Client: The target is the flagellar secretion chaperone FliS, from Gammaproteobacteria.

Target sequence: MTNSGSSAMHEYQQVNLRHVVEGATPHRLVQLMMERVLAKIAIARGHMERQAIAEKGKHIGDAISIINGLQVSLNHKANSELCGNFDALYDYMARRLLEGNLRDDDSMLLEVADLMRQVKEAWDAIGDEVATAQPAAVTA

Starting nanobody, numbered sequentially: EVQLVESGGGQVETGGSLRLSCQASGSSGKLALSAWFRQRPGKEREFVATILLLLGTSTYGSSVKGRFTISRDNAKSTVYLQMNSLKPEDTAVYYCYAHYGRYESWGQGTQVTVSS

Here is the predicted structure of the unmutated complex.
């Protein structure tokens, strides 16, 4: 029996479960969640093109759930302006995905994907700086 | 609550330019995102451009990319939409939008008419 096809997913799940214990990976966890949102949007757009309504809705729903996870990951006790901005951006993105799904509107899915790419680029740049100079990343 | 007031709409020839302004005021929390939307005749309101205020980065709808530029003057709490190479299909009511916390605010809209 081979399980190589699911090994990366199992490791991702283990990192997620150990996030509190190993604090050292919160930056990478956020990167993975952002990548997953982008992947789910791309899949949903493919299903929208094929008019596979149920499959489209499933993957948009998954993307919204991951965005909600990003919101929950934010440090609610921090007074940082950064956390407040990310929370508001994630709220906007989730609203737009929901509306885009209901209206069957590809341009709204593209809008959110572009926003998430911009946020992810900024997050990735912080990770490089953390790897060289900073002790810990702020969870987004 | 954030209040938004648009200005700069009007009538212009095909190929012309207009600059829309949106002044924000109010005592609510910090804005995360400002945007312009438009509603063309007989169509649903659609996304035109956004600016992420923390990052300063922008996103554009495919039909306006390369022709429109969104920008912000932080000192004046004003967001602009520079519209160049205007086409008749850009004729619409343009709405300013702001998102902050779990709230959103809309302006009342300004008419842009592009004559052929």
């Amino acid at each position: 029996m081979t399980n190589s096809g699911s090994s990366a997913m199992h490791e991702y799940q283990q990192v997620n479960l150990r996030h509190v214990v190993e604090g050292a990976t919160p930056h990478r966890l956020v990167q993975l969640m952002m990548e997953r949102v982008l992947a789910k949007i791309a899949i949903a757009r493919g299903h929208m093109e094929r008019q596979a309504i149920a499959e489209k809705g499933k993957h948009i729903g998954d993307a919204i759930s991951i965005i909600n996870g990003l919101q929950v990951s934010l440090n609610h006790k921090a007074n940082s302006e950064l956390c407040g901005n990310f929370d508001a951006l994630y709220d906007y993105m989730a609203r737009r995905l929901l509306e885009g799904n209901l209206r069957d509107d590809d341009s709204m899915l593209l809008e959110v994907a572009d926003l998430m790419r911009q946020v992810k680029e900024a997050w990735d740049a912080i990770g490089d700086e953390v790897a060289t100079a900073q002790p810990a990343a702020v969870t987004a | 609550e954030v209040q938004l007031v648009e200005s700069g709409g009007g009538q212009v020839e095909t190929g012309g330019s207009l600059r829309l302004s949106c002044q924000a005021s109010g005592s609510s929390g910090k804005l995360a995102l400002s945007a312009w939307f438009r509603q063309r005749p007989g169509k649903e309101r659609e996304f035109v451009a956004t600016i992420l205020l923390l990052l300063g980065t922008s996103t554009y709808g495919s039909s306006v990319k390369g022709r429109f530029t969104i920008s912000r003057d932080n000192a004046k709490s004003t967001v602009y939409l520079q519209m160049n190479s205007l086409k008749p299909e850009d004729t619409a009511v343009y709405y300013c939008y702001a998102h902050y916390g779990r709230y959103e605010s809309w302006g009342q809209g300004t008419q842009v008419t592009v004559s052929s």

Consultant: All structures and outcomes here are computed, and none has been checked by experiment.

Client: What happens with serine in place of the nanobody's Gly29 and phenylalanine in place of Leu55?

Consultant: That mutant underperforms badly in silico. Gly29 in CDR1 has no steady contact, while Leu55 in CDR2 rests against the target's Val119 and Ala122. The mutant has no reliable pose. An aromatic ring may be too bulky there, but either mutation could be responsible.

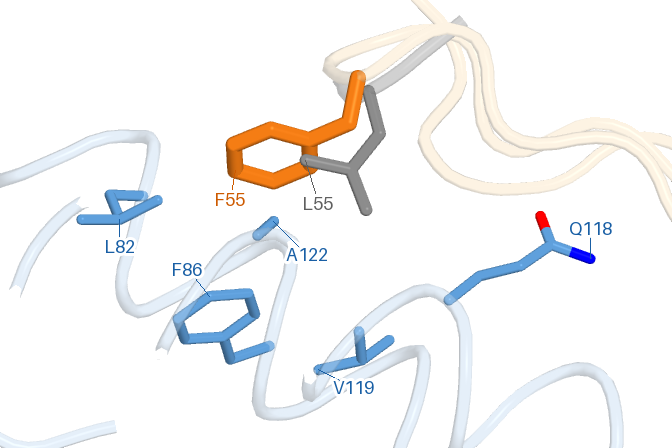
Phenylalanine in place of Leu55 near Val119 and Ala122, with the old side chain gray, the new orange and target residues blue. Throughout, dashed lines are the polar contacts of just the one model drawn; the text counts only contacts that most of the models share.

Client: And threonine in place of Leu33, with serine in place of Thr57?

Consultant: The calculation strongly disfavors it. Leu33 packs against the target's Leu89 and Tyr92, and Thr57 both touches and hydrogen-bonds to the target's Gln118. Both replacements shed nonpolar surface, which may explain why no convincing complex emerges.

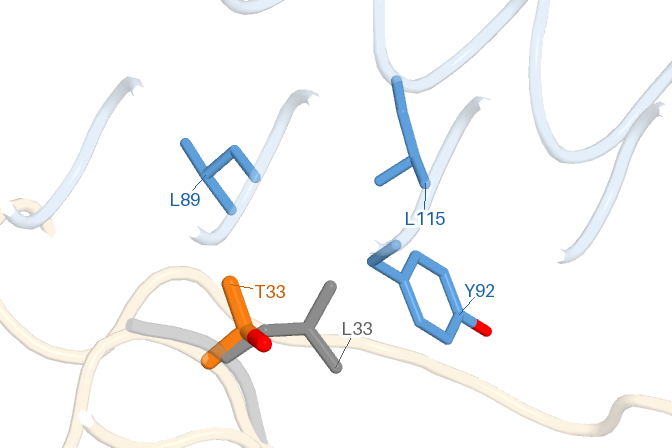
Threonine in place of Leu33, with target Leu89, Tyr92 and Leu115.

Client: What about threonine in place of Leu31?

Consultant: It underperforms by a wide margin in silico. Leu31 only grazes the target's Asn85, so contacts don't explain the loss of a dependable pose. Perhaps a hydrophobic side chain here supports the shape of CDR1.

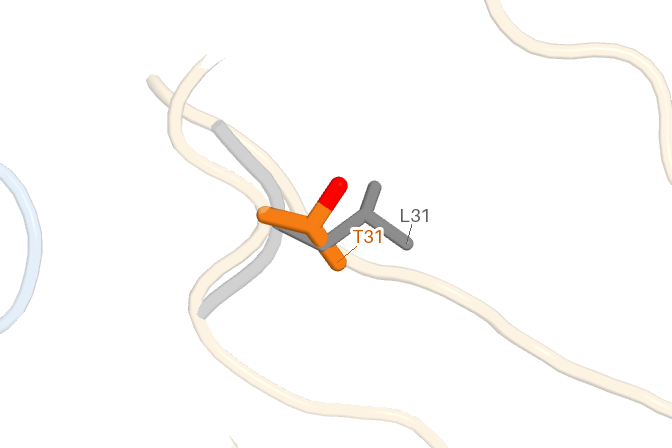
Threonine in place of Leu31, with no target residue near enough to draw.

Client: Serine in place of Ala32, and methionine in place of Leu52?

Consultant: These are heavily disfavored by the calculation. Ala32 lies against the target's Asn85, and Leu52 against its Leu89 and Leu115. Added polarity at one site or a longer, floppier chain at the other might spoil the fit, and the mutant's placement is uncertain.

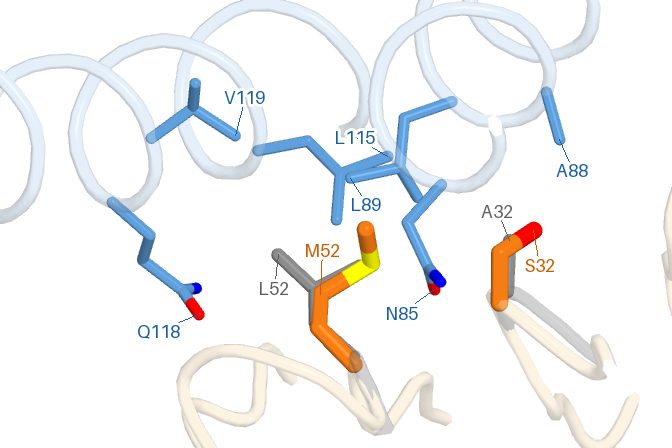
Serine in place of Ala32 and methionine in place of Leu52, with target Asn85, Leu89 and Leu115.

Client: How does phenylalanine in place of Arg102 fare, with glycine in place of Tyr103?

Consultant: It greatly underperforms in silico. In CDR3, Arg102 forms a salt bridge with the target's Asp87, packs against Asp91 and hydrogen-bonds through backbone to Arg95, which Tyr103 merely brushes. No trustworthy pose remains. Phenylalanine cannot make that salt bridge, and glycine could also loosen the loop.

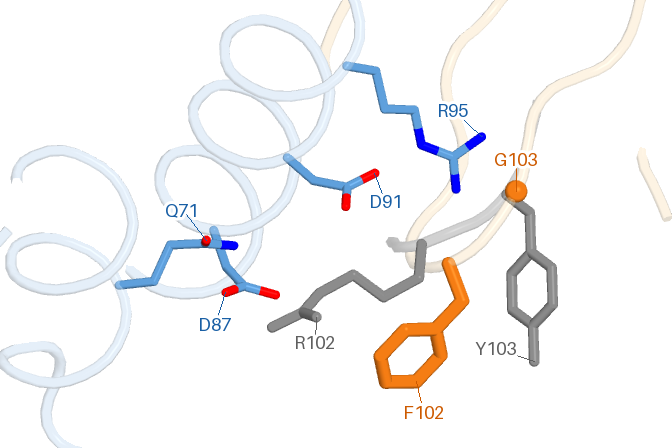
Phenylalanine in place of Arg102 and glycine in place of Tyr103, with target Asp87, Asp91 and Arg95.

Client: Aspartate in place of Thr50, plus tryptophan in place of Leu52?

Consultant: The calculation disfavors this sharply. Thr50 skims the target's Tyr92, Glu111 and Leu115, so aspartate would bring negative charge near a glutamate. Tryptophan may crowd the spot Leu52 fills against the target's leucines. Either could account for the lack of a credible pose.

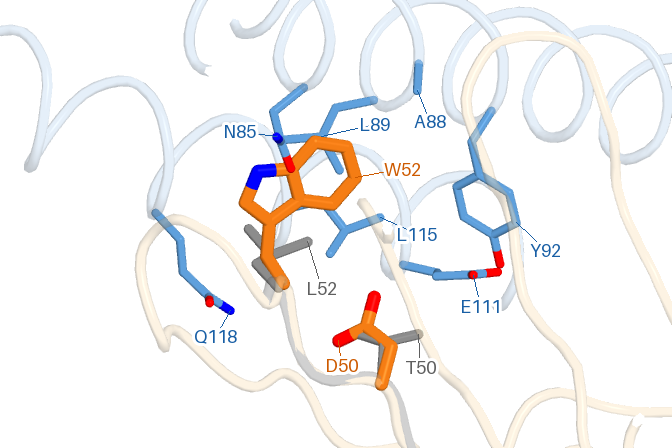
Aspartate in place of Thr50 and tryptophan in place of Leu52, with target Leu89, Tyr92, Glu111 and Leu115.

Client: What of alanine in place of Ser58 and tyrosine in place of His99?

Consultant: That pair falls far short in silico and yields no reliable complex. Ser58 hydrogen-bonds to the target's Gln118 through backbone, which alanine could also do. His99 nestles among the target's Ala88, Tyr92 and Arg95, hydrogen-bonding to Asp91 and the Ala88 backbone. The larger tyrosine is the likelier culprit, though it isn't tested alone.

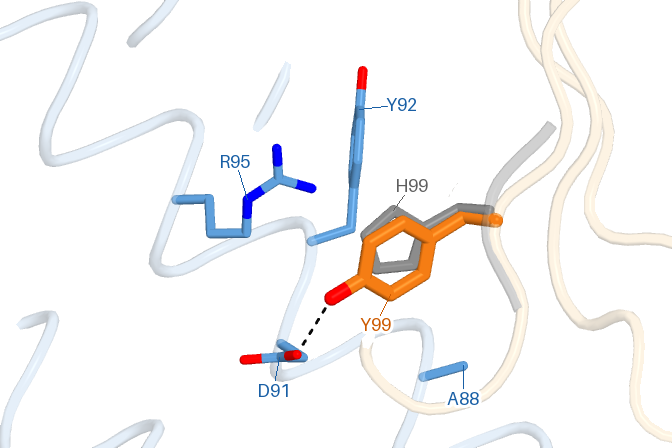
Tyrosine in place of His99, with target Ala88, Asp91, Tyr92 and Arg95.

Client: And glutamine in place of both His99 and Tyr100?

Consultant: This mutant is strongly disfavored by the calculation, with no settled pose. Glutamine can hydrogen-bond but lacks histidine's compact ring, which may matter in that niche. Tyr100 hardly reaches the target's Ala88, although it could help shape CDR3.

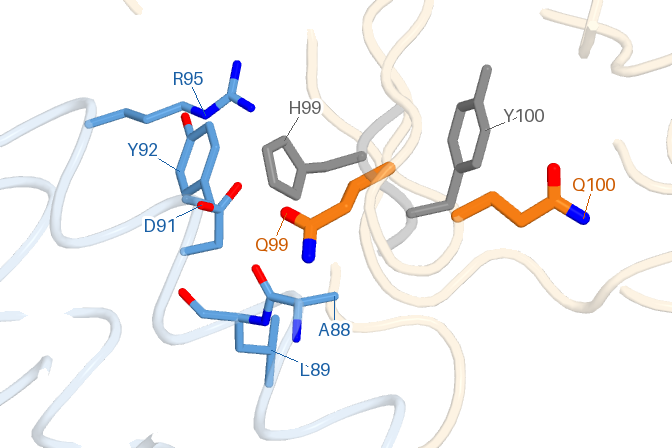
Glutamine in place of His99 and Tyr100, with target Ala88, Asp91, Tyr92 and Arg95.

Client: Methionine in place of Ser34, with alanine in place of Ser58?

Consultant: It outperforms the starting design in silico and becomes the current lead. Position 34 in CDR1 has no steady target contact before or after, and Ala58 keeps the backbone hydrogen bond to the target's Gln118. Ala32 actually loses its packing with the target's Asn85, as does Leu54 with Leu82, so contacts don't account for the gain.

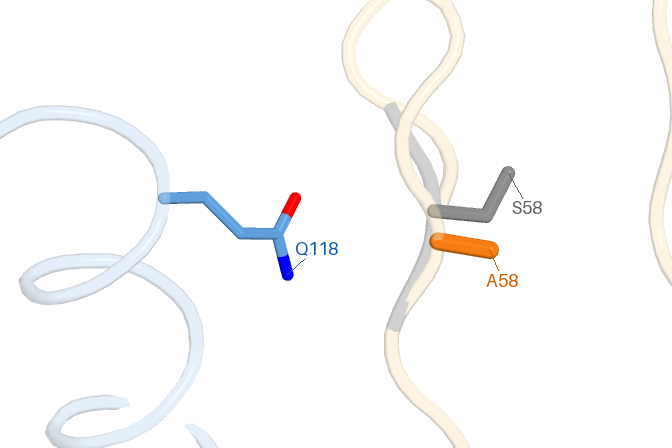
Alanine in place of Ser58, with target Gln118.

Client: On that lead, what about leucine in place of Gly29 and arginine in place of Leu55?

Consultant: The mutant underperforms severely in silico. In the current lead, Gly29 just grazes the target's Glu81, and Leu55 sits against its Ala122. Arginine would put charge on a nonpolar spot, while losing glycine could strain CDR1. With both changed and no dependable pose, the cause stays open.

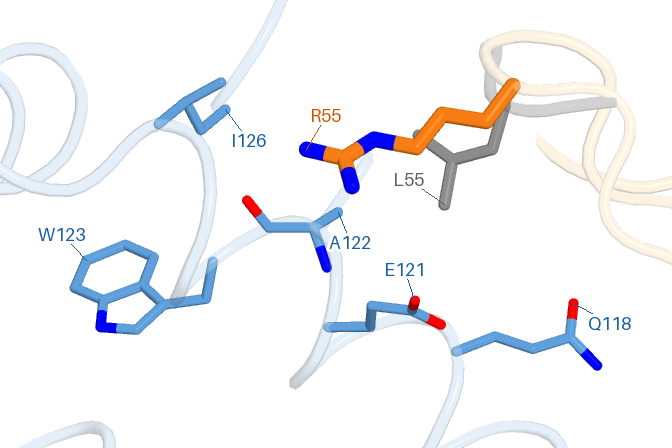
Arginine in place of Leu55, with target Gln118, Glu121, Ala122 and Trp123.

Client: Isoleucine in place of Leu52?

Consultant: The calculation favors it, and it is carried forward. Like leucine, Ile52 packs against the target's Leu89, Leu115 and Gln118, and the nanobody's Leu33 now reaches Leu115 too. Branching closer to the backbone at the same size plausibly lets this hydrophobic cluster fit more snugly.

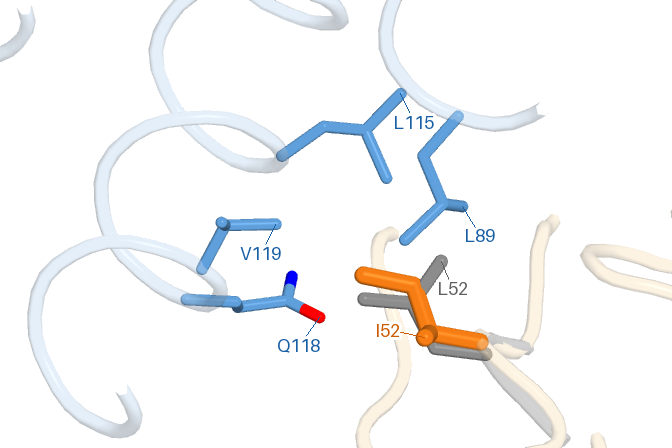
Isoleucine in place of Leu52, with target Leu89, Leu115, Gln118 and Val119.

Client: Isoleucine in place of Leu31, and methionine in place of Leu54?

Consultant: Together they outperform the current lead in silico, and both are kept. Ile31 gives up leucine's faint contact with the target's Asn85 but stays hydrophobic. In CDR2, Met54 keeps Leu54's packing against Asn85 and adds the target's Leu82. Its longer reach may help, though the credit can't be divided.

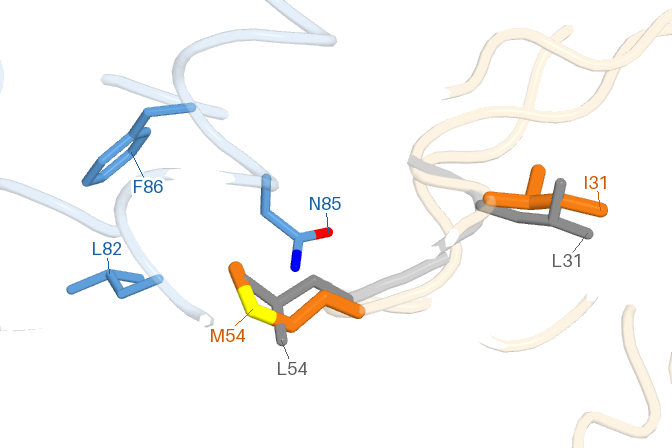
Isoleucine in place of Leu31 and methionine in place of Leu54, with target Leu82, Asn85 and Phe86.

Client: Histidine in place of Met54, with asparagine in place of Gly101?

Consultant: They are heavily disfavored by the calculation, leaving no convincing pose. A polar ring may suit the target's Leu82 less than methionine does. Gly101 lies at the fringe of the target's Ala88 and Asp91, where a side chain could crowd the interface or distort CDR3.

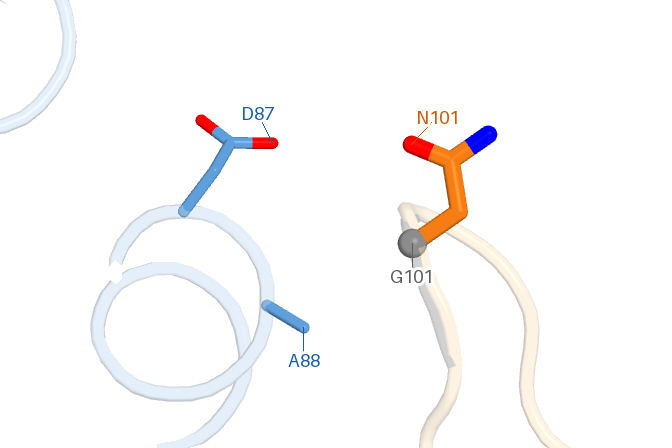
Asparagine in place of Gly101, with target Asp87 and Ala88.

Client: What does asparagine in place of Arg102 do?

Consultant: In silico it underperforms drastically, and the pose becomes unreliable. Short, neutral asparagine can't replace the salt bridge to the target's Asp87 and offers less surface to Asp91. This mutation stands alone, suggesting that arginine's charge and reach matter, which fits the phenylalanine mutant too.

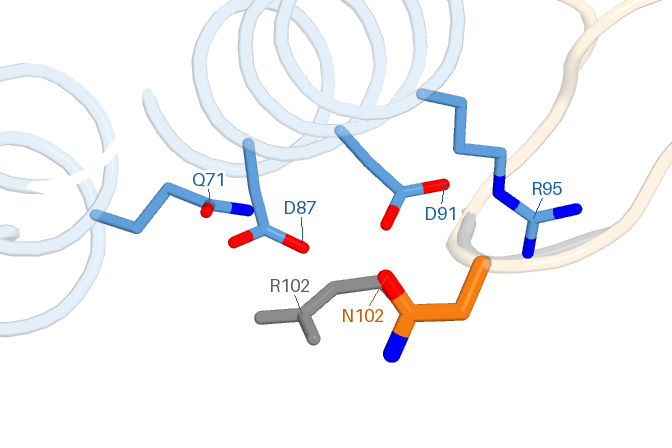
Asparagine in place of Arg102, with target Asp87, Asp91 and Arg95.

Client: And tyrosine in place of His99, with serine in place of Tyr103?

Consultant: The calculation strongly disfavors it. Tyr99 keeps histidine's contacts with the target's Ala88, Asp91, Tyr92 and Arg95, adding packing on Asp91 and a hydrogen bond to Arg95, which Ser103 no longer brushes. Elsewhere, the nanobody's Ala32, Met54 and Leu55 gain contacts. However, Leu33 loses the target's Leu89 and Leu115, and framework Arg45 loses its backbone hydrogen bond to the target's Arg103. The binder may shift at the expense of its hydrophobic cluster, though neither mutation is isolated.

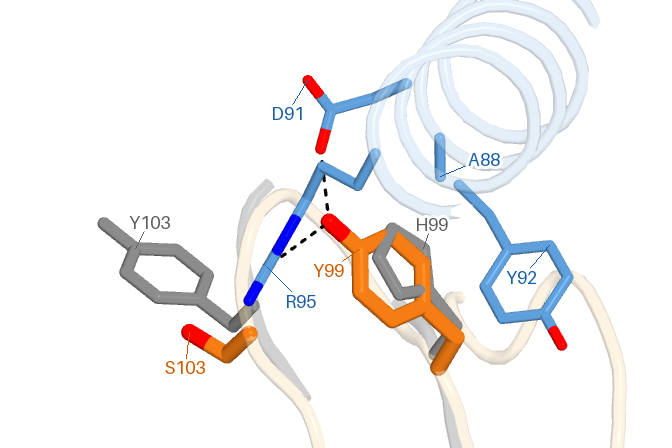
Tyrosine in place of His99 and serine in place of Tyr103, with target Ala88, Asp91, Tyr92 and Arg95.

Client: Which design comes out best?

Consultant: The current lead, carrying Ile31, Met34, Ile52, Met54 and Ala58. It far outperforms the starting design in silico, with a confidently predicted interface.

Final sequence: EVQLVESGGGQVETGGSLRLSCQASGSSGKIALMAWFRQRPGKEREFVATIILMLGTATYGSSVKGRFTISRDNAKSTVYLQMNSLKPEDTAVYYCYAHYGRYESWGQGTQVTVSS

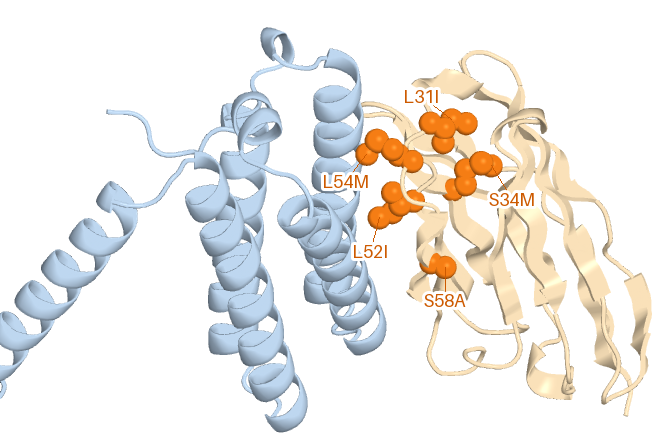
The final complex, with the target pale blue, the nanobody pale orange and side chains that differ from the start as orange spheres.

Client: What does this target want from a binder?

Consultant: The predictions favor aliphatic side chains against its helices: the nanobody's Leu33 and Ile52 on Leu89 and Leu115, Met54 on Leu82, and Leu55 on Ala122. The target's Gln118 takes hydrogen bonds from Thr57, Thr59 and the backbone of position 58.

In CDR3, they favor compact His99 hydrogen-bonding to the target's Asp91, with Tyr97 against its Tyr92. Charges are complementary: Arg102 pairs with the target's Asp87, Glu104 with its Arg95, and framework Glu44 with its Arg103. Framework Phe37 and Phe47 cover the target's Arg96 and Glu111.

The clearest things to avoid, by these predictions, are losing Arg102 and making position 31 polar. Paired mutations also argue, less firmly, against replacing His99 or putting bulky rings or charges on the CDR2 hydrophobic patch.